Sequence changes in a nanobody against a UPF0058 family protein from Halomarina

The target is a UPF0058 family protein from Halomarina; the sequence shown may be one domain of it.

Target sequence: MRKRELVHVHALLARIRWYADDRGDLPADALDEYDALGVAPTAVYRSKQAHEEAVITLTESLASAVEDTEPTDERSPSHDDQAASAQGD

Starting nanobody sequence: EVQLVESGGGLVQPGGSLRLSCAASGRTSSIDYMGWFRQAPGKGRELVASILLILDPTYYPDSVEGRFTISRDNAKRMVYLQMNSLRAEDTAVYYCAAATLRGDDDEYDYWGQGTQVTVSS

Predicted structure:
């Protein structure tokens, strides 16, 4: 893969991270390994290999965060049920 | 080939604002990055803003964060640097630069001739 393609993928993954973070879908330390690399999509002076490592690390970190959030959705049903079952009044 | 021409430099008082423009011409569809650099007398060239032309993420060093903003106008092939809250330390020649990432290069390939910014009371 050429550096240009890697940088495009890196920018897309960084946008996905931003969306997930903005929604509160990421654990507090989910991206610590990625951030420690110090390689952002804007880093022209970083090598193709540095961007490749950043892409792999960011992909793995996001994939792990998604797996951690899949098992449960208990809050959605109980919100509507509480409103509908306010019989205790 | 890509040609870059800066404009908008000048003399401004501390606390003032200035907007630099960079016009790109030639084979501009191949540009992946645009950046602004500055060089004060007797010092090295310093990156002060960059933008990746896919999804437009930006970068600023701490020395200008919150004061400088890079932006672009795709239709006009223009990149801008808005400089606010200017200080004497911002006095330098400012350069526009572009990178095409051909051949997996790690450098900005094209540079303008520079525009002088002087912040002085």

All structures and binding outcomes below are computed estimates; none has been measured.

1. Step 1 makes two replacements in CDR3 of the binder, E107->T and Y108->F. In the starting design, E107 packs against target Y45, and Y108 packs against target V44 and Y45. Now, when it comes to E107->T with Y108->F, predicted binding to the target gets much worse, and the starting design remains the best design so far. T107 has no steady contact with the target, and F108 keeps Y45 but loses V44. Nearby, Y33 loses its side-chain hydrogen bond to the backbone of P41. The likely reason is a thinner contact around Y45, though the two replacements cannot be separated.

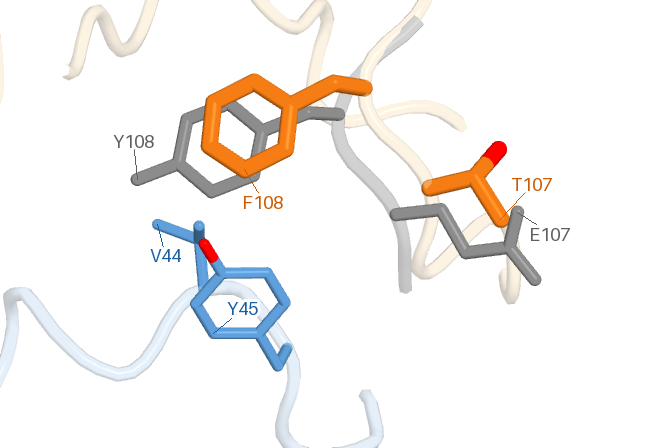
Close-up of Y108->F and E107->T near target V44 and Y45, with the old side chains gray, the new ones orange and the target's residues blue. In every panel, a dashed line is a polar contact in that particular model; the description keeps to bonds found in a majority of the models.

2. Step 2 combines D32->W in CDR1 with D104->E in CDR3. D32 forms a salt bridge with target R4. D104 forms salt bridges with target R2 and K48, and its side chain also hydrogen-bonds to the backbone of K3. Judged against the best design so far, the pair confers much weaker predicted binding, and neither replacement is kept. The model no longer places the binder reliably, so no new contacts can be read. Tryptophan cannot supply the negative charge that faced R4, which may explain part of the loss; glutamate keeps its charge but is longer than aspartate.

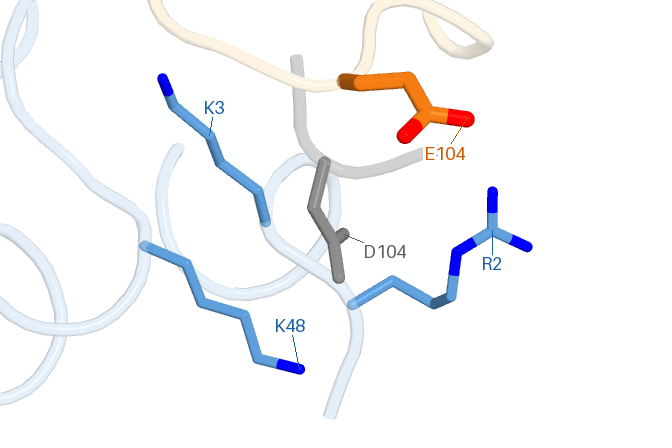
Close-up of D104->E near target R2, K3 and K48, with the variant laid onto the earlier design's pose.

3. Step 3 makes a single replacement in CDR1, D32->M, at the residue that packs on target R4 and forms a salt bridge with it. With D32->M, the binder is predicted to bind the target much less tightly, and D32 stays. The predicted placement is again too uncertain to assign contacts to M32. Methionine is uncharged, so the probable cause in this design is the loss of the salt bridge to R4.

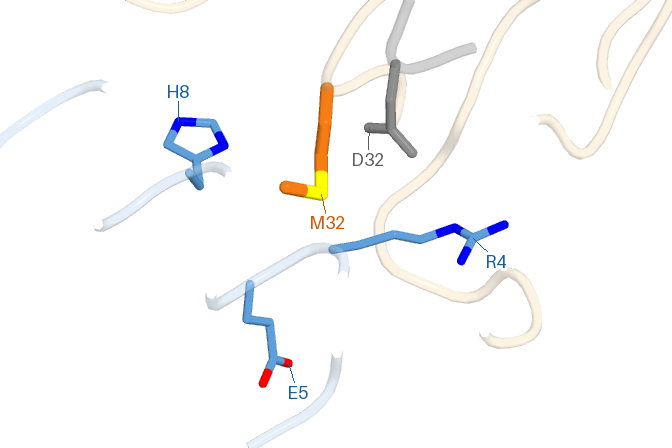
Close-up of D32->M near target R4, E5 and H8.

4. Step 4 pairs T58->S in CDR2 with D106->L in CDR3. T58 only grazes target T42, while D106 forms a salt bridge with target K3 and packs against Y45. Now, when it comes to T58->S with D106->L, predicted binding gets much worse, and both are dropped. S58 touches T42 as lightly as before. L106 packs on V44 and Y45, but Y59 loses T42 and Y108 loses V44. Leucine cannot pair with the positive charge of K3, and that is the more likely source of the loss, although the step does not isolate it.

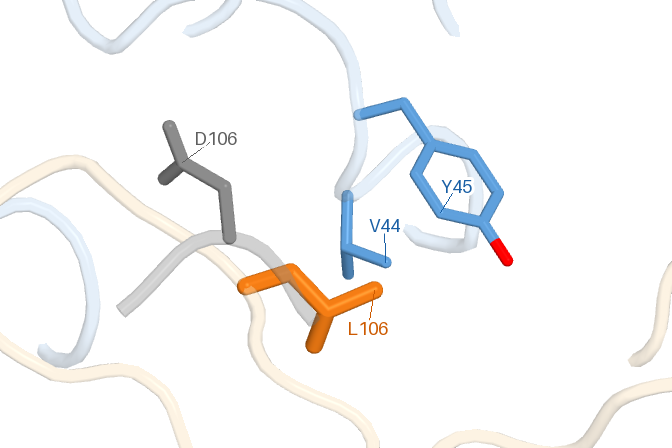
Close-up of D106->L near target V44 and Y45, with the old binder laid onto the new pose.

5. Step 5 places aspartate at two leucine positions, L55->D in CDR2 and L101->D in CDR3. L55 packs on target A11, L12 and R15, and its backbone hydrogen-bonds to R15. L101 packs on target K3, R4 and V7. Judged against the best design so far, the two replacements together confer much weaker predicted binding, and the leucines stay. No dependable binding pose remains to compare. Both sites include nonpolar target side chains, where a charged aspartate is probably a poor fit, but the share of each replacement is unknown.

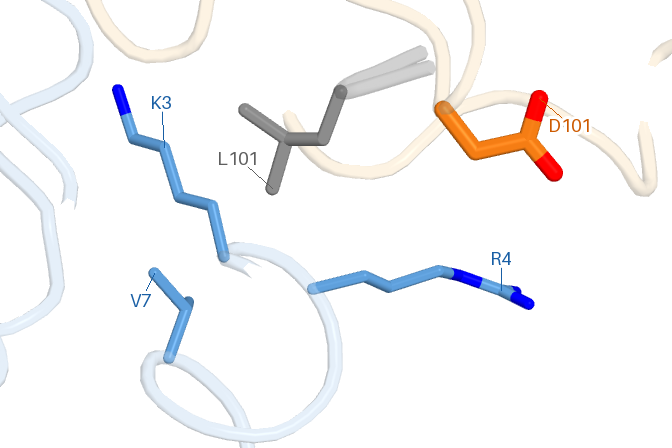
Close-up of L101->D near target K3, R4 and V7, with the variant laid onto the earlier design's pose.

6. Step 6 is a single replacement in CDR3, R102->E. In the best design so far, R102 makes only slight contact with target R2. With R102->E, the binder is predicted to bind the target more tightly, and E102 is carried forward. E102 itself only brushes target R4, but the backbones of S30 and T100 now hydrogen-bond to R4. A plausible reason is charge: arginine sits poorly beside the target's R2 and R4, whereas glutamate is attracted to them.

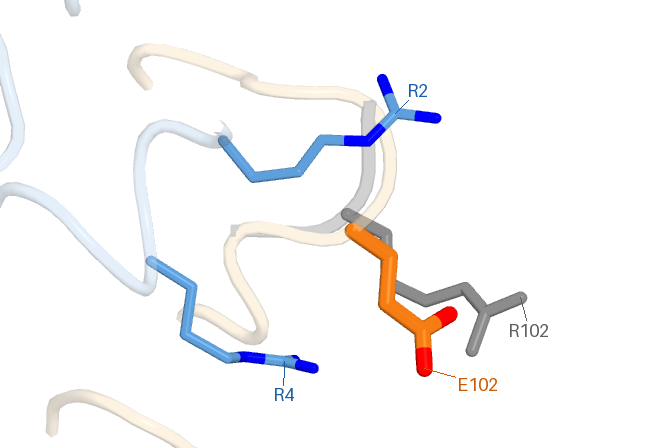
Close-up of R102->E near target R2 and R4.

7. Step 7 changes two neighbours in CDR1, D32->G and Y33->W. D32 still holds its salt bridge with target R4. Y33 packs on target V7, T42 and V44, and its side chain hydrogen-bonds to the backbone of P41. Now, when it comes to D32->G with Y33->W, predicted binding gets much worse, and neither is kept. The interface is not predicted with enough certainty to describe new contacts. Glycine has no side chain with which to pair with R4, which may account for some of the loss; the effect of tryptophan cannot be told apart.

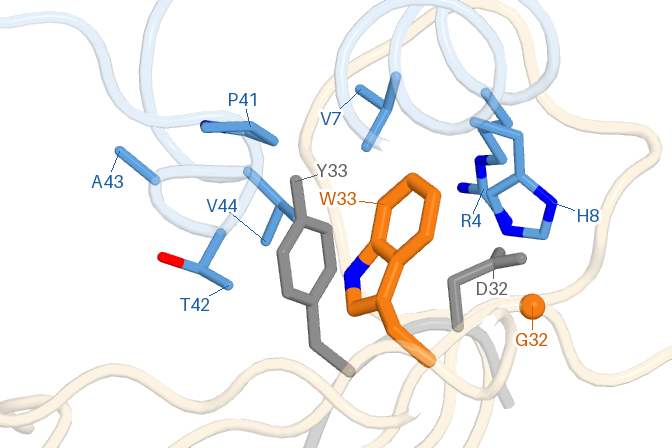
Close-up of Y33->W and D32->G near target residues including R4, V7, P41, T42 and V44.

8. Step 8 returns to D32->M, this time in the design that carries E102. D32 again packs on target R4 and forms a salt bridge with it. Judged against the best design so far, D32->M confers much weaker predicted binding, and D32 is retained. As in step 3, the position of the binder is unclear and M32 cannot be assigned contacts. The acid at 102 evidently does not make up for the charge lost at 32.

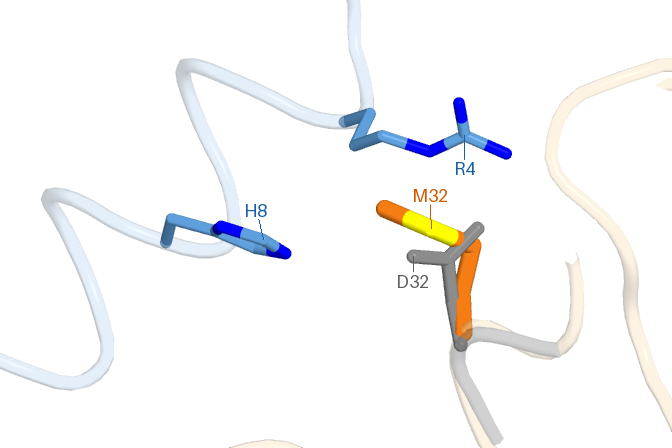
Close-up of D32->M near target R4 and H8, with the variant laid onto the earlier design's pose.

9. Step 9 makes two replacements in CDR3, T100->S and Y108->H. The backbone of T100 hydrogen-bonds to target R4, and Y108 packs on target V44 and Y45. With T100->S and Y108->H, the binder is predicted to bind the target less tightly, and both are dropped. The pose shifts: S100 is left with a marginal contact to R4, and H108 has no steady contact. E107 gains a salt bridge with K3, but Y33 loses V7 and its hydrogen bond to P41. Histidine is smaller and more polar than tyrosine, which may suit V44 and Y45 less well, though T100->S could also contribute.

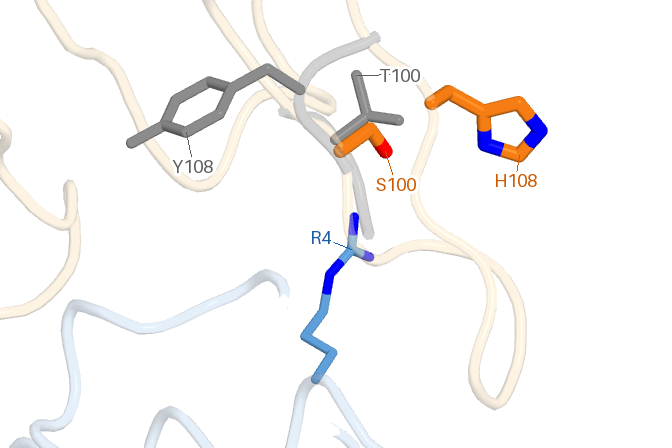
Close-up of Y108->H and T100->S near target R4, with the old binder laid onto the new pose.

10. Step 10 combines L55->H in CDR2 with E102->I in CDR3. L55 packs on target A11, L12 and R15, with a backbone hydrogen bond to R15, while E102 lies lightly against R4. Now, when it comes to L55->H with E102->I, predicted binding gets much worse, and L55 and E102 both remain. The model offers no trustworthy arrangement from which to read contacts. Histidine is more polar than leucine and probably fits less well beside A11 and L12, but the loss of the acid at 102 may matter too.

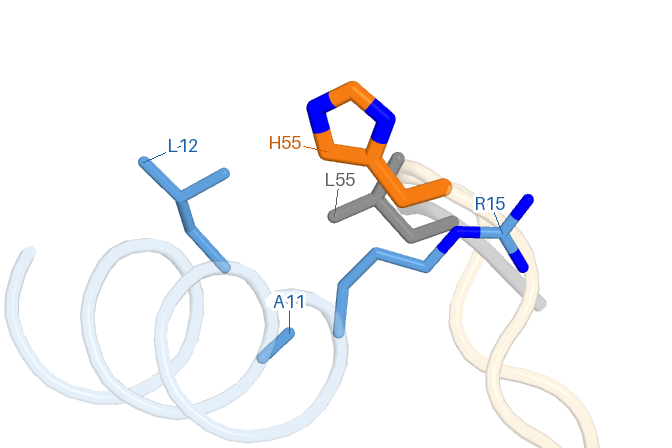
Close-up of L55->H near target A11, L12 and R15.

11. Step 11 pairs L52->Y in CDR2 with D106->E in CDR3. L52 packs on target V7 and P41; D106 forms a salt bridge with target K3 and packs on Y45. Judged against the best design so far, the pair confers much weaker predicted binding, and neither is carried forward. The binder's placement becomes unreliable. Both new side chains are larger than the old ones, so crowding is a reasonable suspicion, but the result does not show which replacement is responsible.

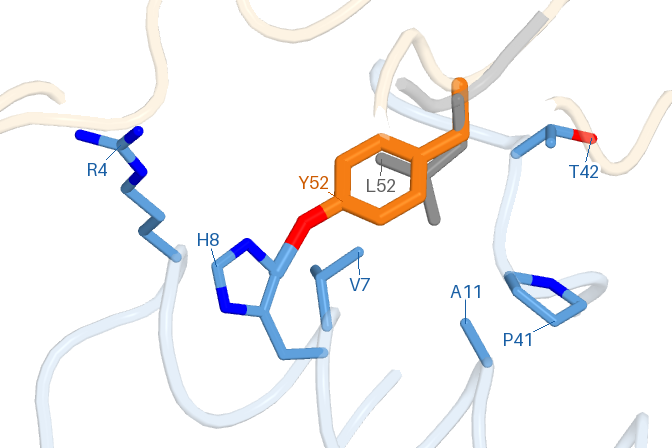
Close-up of L52->Y near target residues including V7, A11, P41 and T42.

12. Step 12 combines Y33->V in CDR1 with D105->Y in CDR3. Y33 packs on target V7, T42 and V44 and hydrogen-bonds through its side chain to the backbone of P41. D105 hydrogen-bonds to target K3 through its own backbone. With Y33->V and D105->Y, the binder is predicted to bind the target more tightly, and both are carried forward. V33 packs only on V44, while Y105 keeps the backbone hydrogen bond to K3. S50 gains a hydrogen bond to T42, and P57 and Y59 exchange T42 for P41 and A40, respectively. Valine's nonpolar side chain suits V44, but the contacts do not settle which replacement helps.

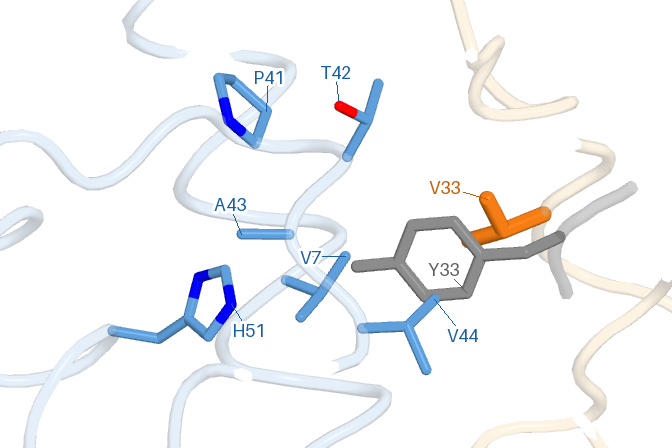
Close-up of Y33->V near target residues including V7, P41, T42 and V44.

13. Step 13 makes two replacements in CDR1, S30->D and D32->M. The backbone of S30 hydrogen-bonds to target R4, and D32 packs on R4 and forms a salt bridge with it. Now, when it comes to S30->D with D32->M, predicted binding gets better, and both are carried forward. D30 keeps the backbone hydrogen bond, and M32 packs on R4 and V7. L52 regains P41, and E107 regains Y45. One possible reason is that D30 restores a negative charge near R4 while M32 reaches nonpolar V7. D32->M alone failed in steps 3 and 8, but those designs also lacked V33 and Y105, so the role of D30 is not proven.

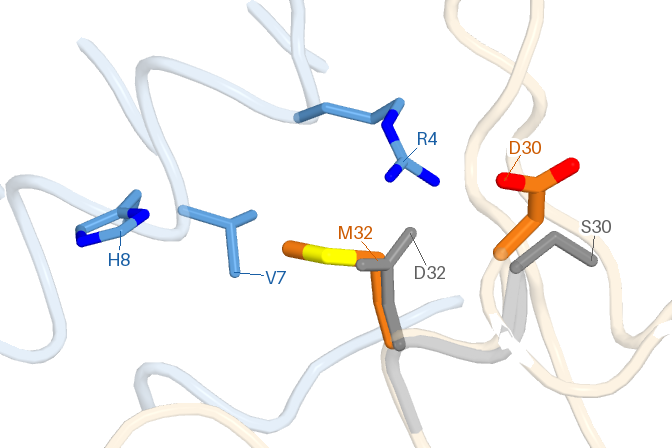
Close-up of D32->M and S30->D near target R4, V7 and H8.

14. Step 14 pairs V33->M in CDR1 with P57->Y in CDR2. V33 packs on target V44, and P57 packs on target T42. Judged against the best design so far, the pair confers much weaker predicted binding, and V33 and P57 stay. M33 packs on T42 and V44, and Y57 reaches A14, P41 and T42. However, L52 loses P41, and T100 loses its backbone hydrogen bond to R4. The larger side chains may gain their own contacts at the expense of their neighbours'.

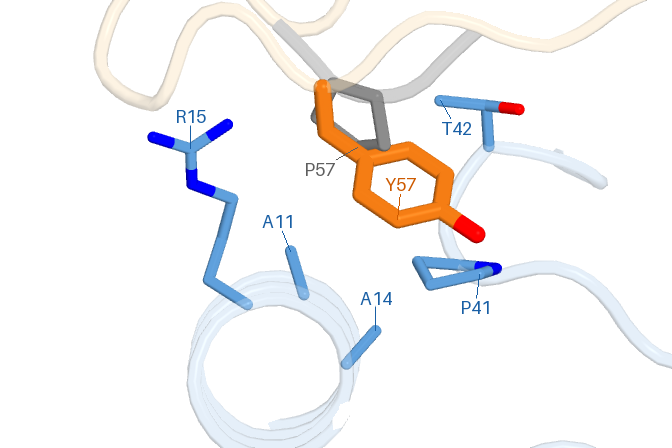
Close-up of P57->Y near target residues including A11, A14, P41 and T42.

15. Step 15 is a single replacement in CDR3, Y108->L, at the residue packing on target V44 and Y45. With Y108->L, the binder is predicted to bind the target much less tightly, and Y108 stays. L108 has only a faint contact with V44. L101 gains R4 and D106 gains S47, but A99 loses V44 and E107 loses Y45. Leucine is smaller than tyrosine and has no aromatic ring, so it probably covers this patch poorly.

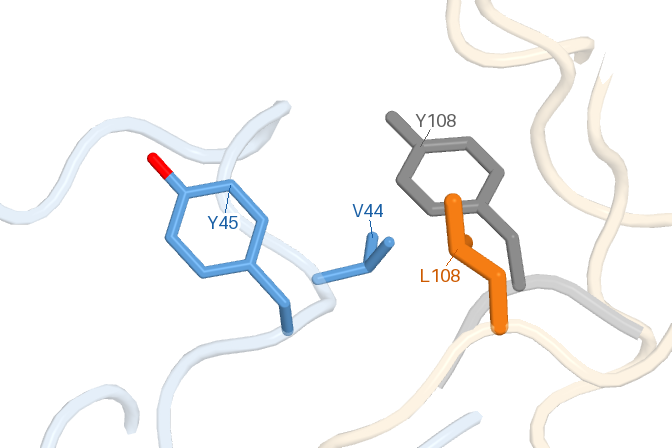
Close-up of Y108->L near target V44 and Y45.

16. Step 16 makes one replacement in CDR2, L52->I, at the residue packing on target V7 and P41. Now, when it comes to L52->I, predicted binding to the target gets worse, and L52 is retained. I52 packs on A11, P41 and T42 but no longer on V7; S50 gains T42, and P57 gains A11. Isoleucine is as nonpolar as leucine, so the difference probably lies in its branched shape.

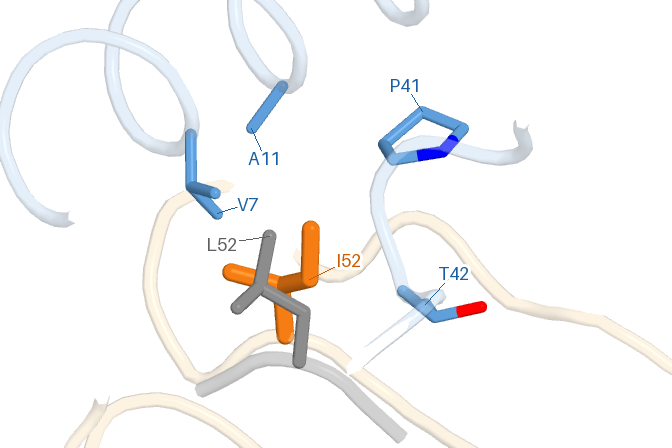
Close-up of L52->I near target V7, A11, P41 and T42.

17. Step 17 makes one replacement in CDR3, E102->Q. In the best design so far, E102 packs on target R4 and forms a salt bridge with it. Judged against that design, E102->Q confers almost no change in predicted binding, and E102 is kept. Q102 has only a slight contact with R4, while P57 gains P41. Glutamine is similar in size but uncharged, which suggests that the salt bridge at 102 adds little here.

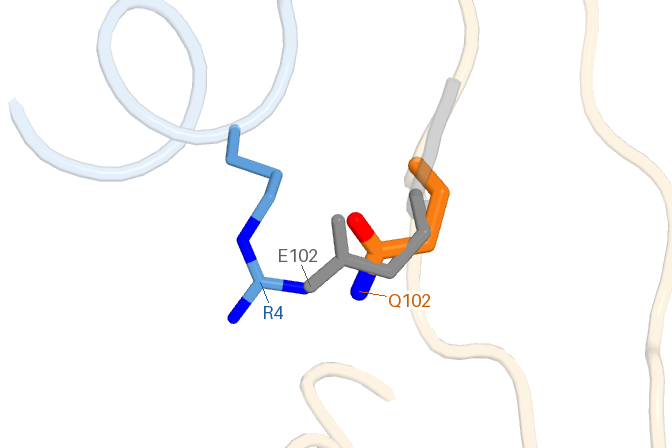
Close-up of E102->Q near target R4, with the old binder laid onto the new pose.

The best design overall is the one from step 13, carrying S30->D, D32->M, Y33->V, R102->E and D105->Y. It is predicted to bind far better than the starting design.

Final nanobody sequence: EVQLVESGGGLVQPGGSLRLSCAASGRTSDIMVMGWFRQAPGKGRELVASILLILDPTYYPDSVEGRFTISRDNAKRMVYLQMNSLRAEDTAVYYCAAATLEGDYDEYDYWGQGTQVTVSS

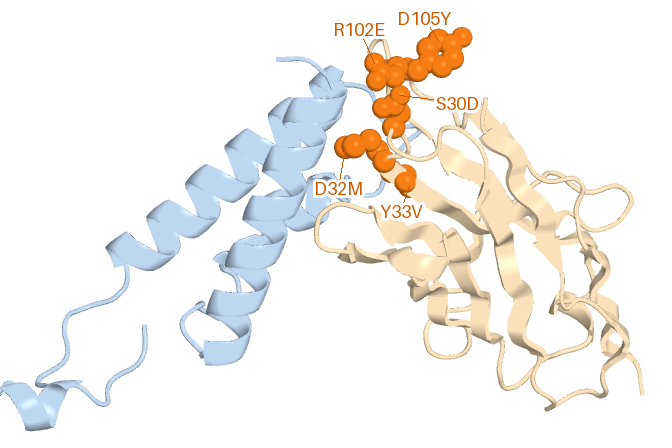
The whole final complex, with the target pale blue, the binder pale orange and the side chains that differ from the start shown as orange spheres.

For this target, the predictions favor a nonpolar core flanked by acidic side chains. L52 and L55 in CDR2 and L101 in CDR3 cover V7, A11, L12 and P41. Isoleucine at 52 is predicted to be worse on its own, while the polar or charged replacements at 55 and 101 fail only in combinations. Y108 is the clearest aromatic position: leucine alone costs much of the predicted binding, and phenylalanine and histidine fare badly alongside other changes. Near K3 and K48, the predictions favor keeping aspartate at 104 and 106, although every replacement there came with another. Around R4, they favor avoiding arginine at 102, where glutamate and glutamine perform about equally. They also disfavor removing the acid at 32 by itself; methionine there succeeds only alongside D30, in a design that already has V33 and Y105. At 33 and 57, the small nonpolar valine and proline are the safer choices, since larger side chains fail there, though never tested alone.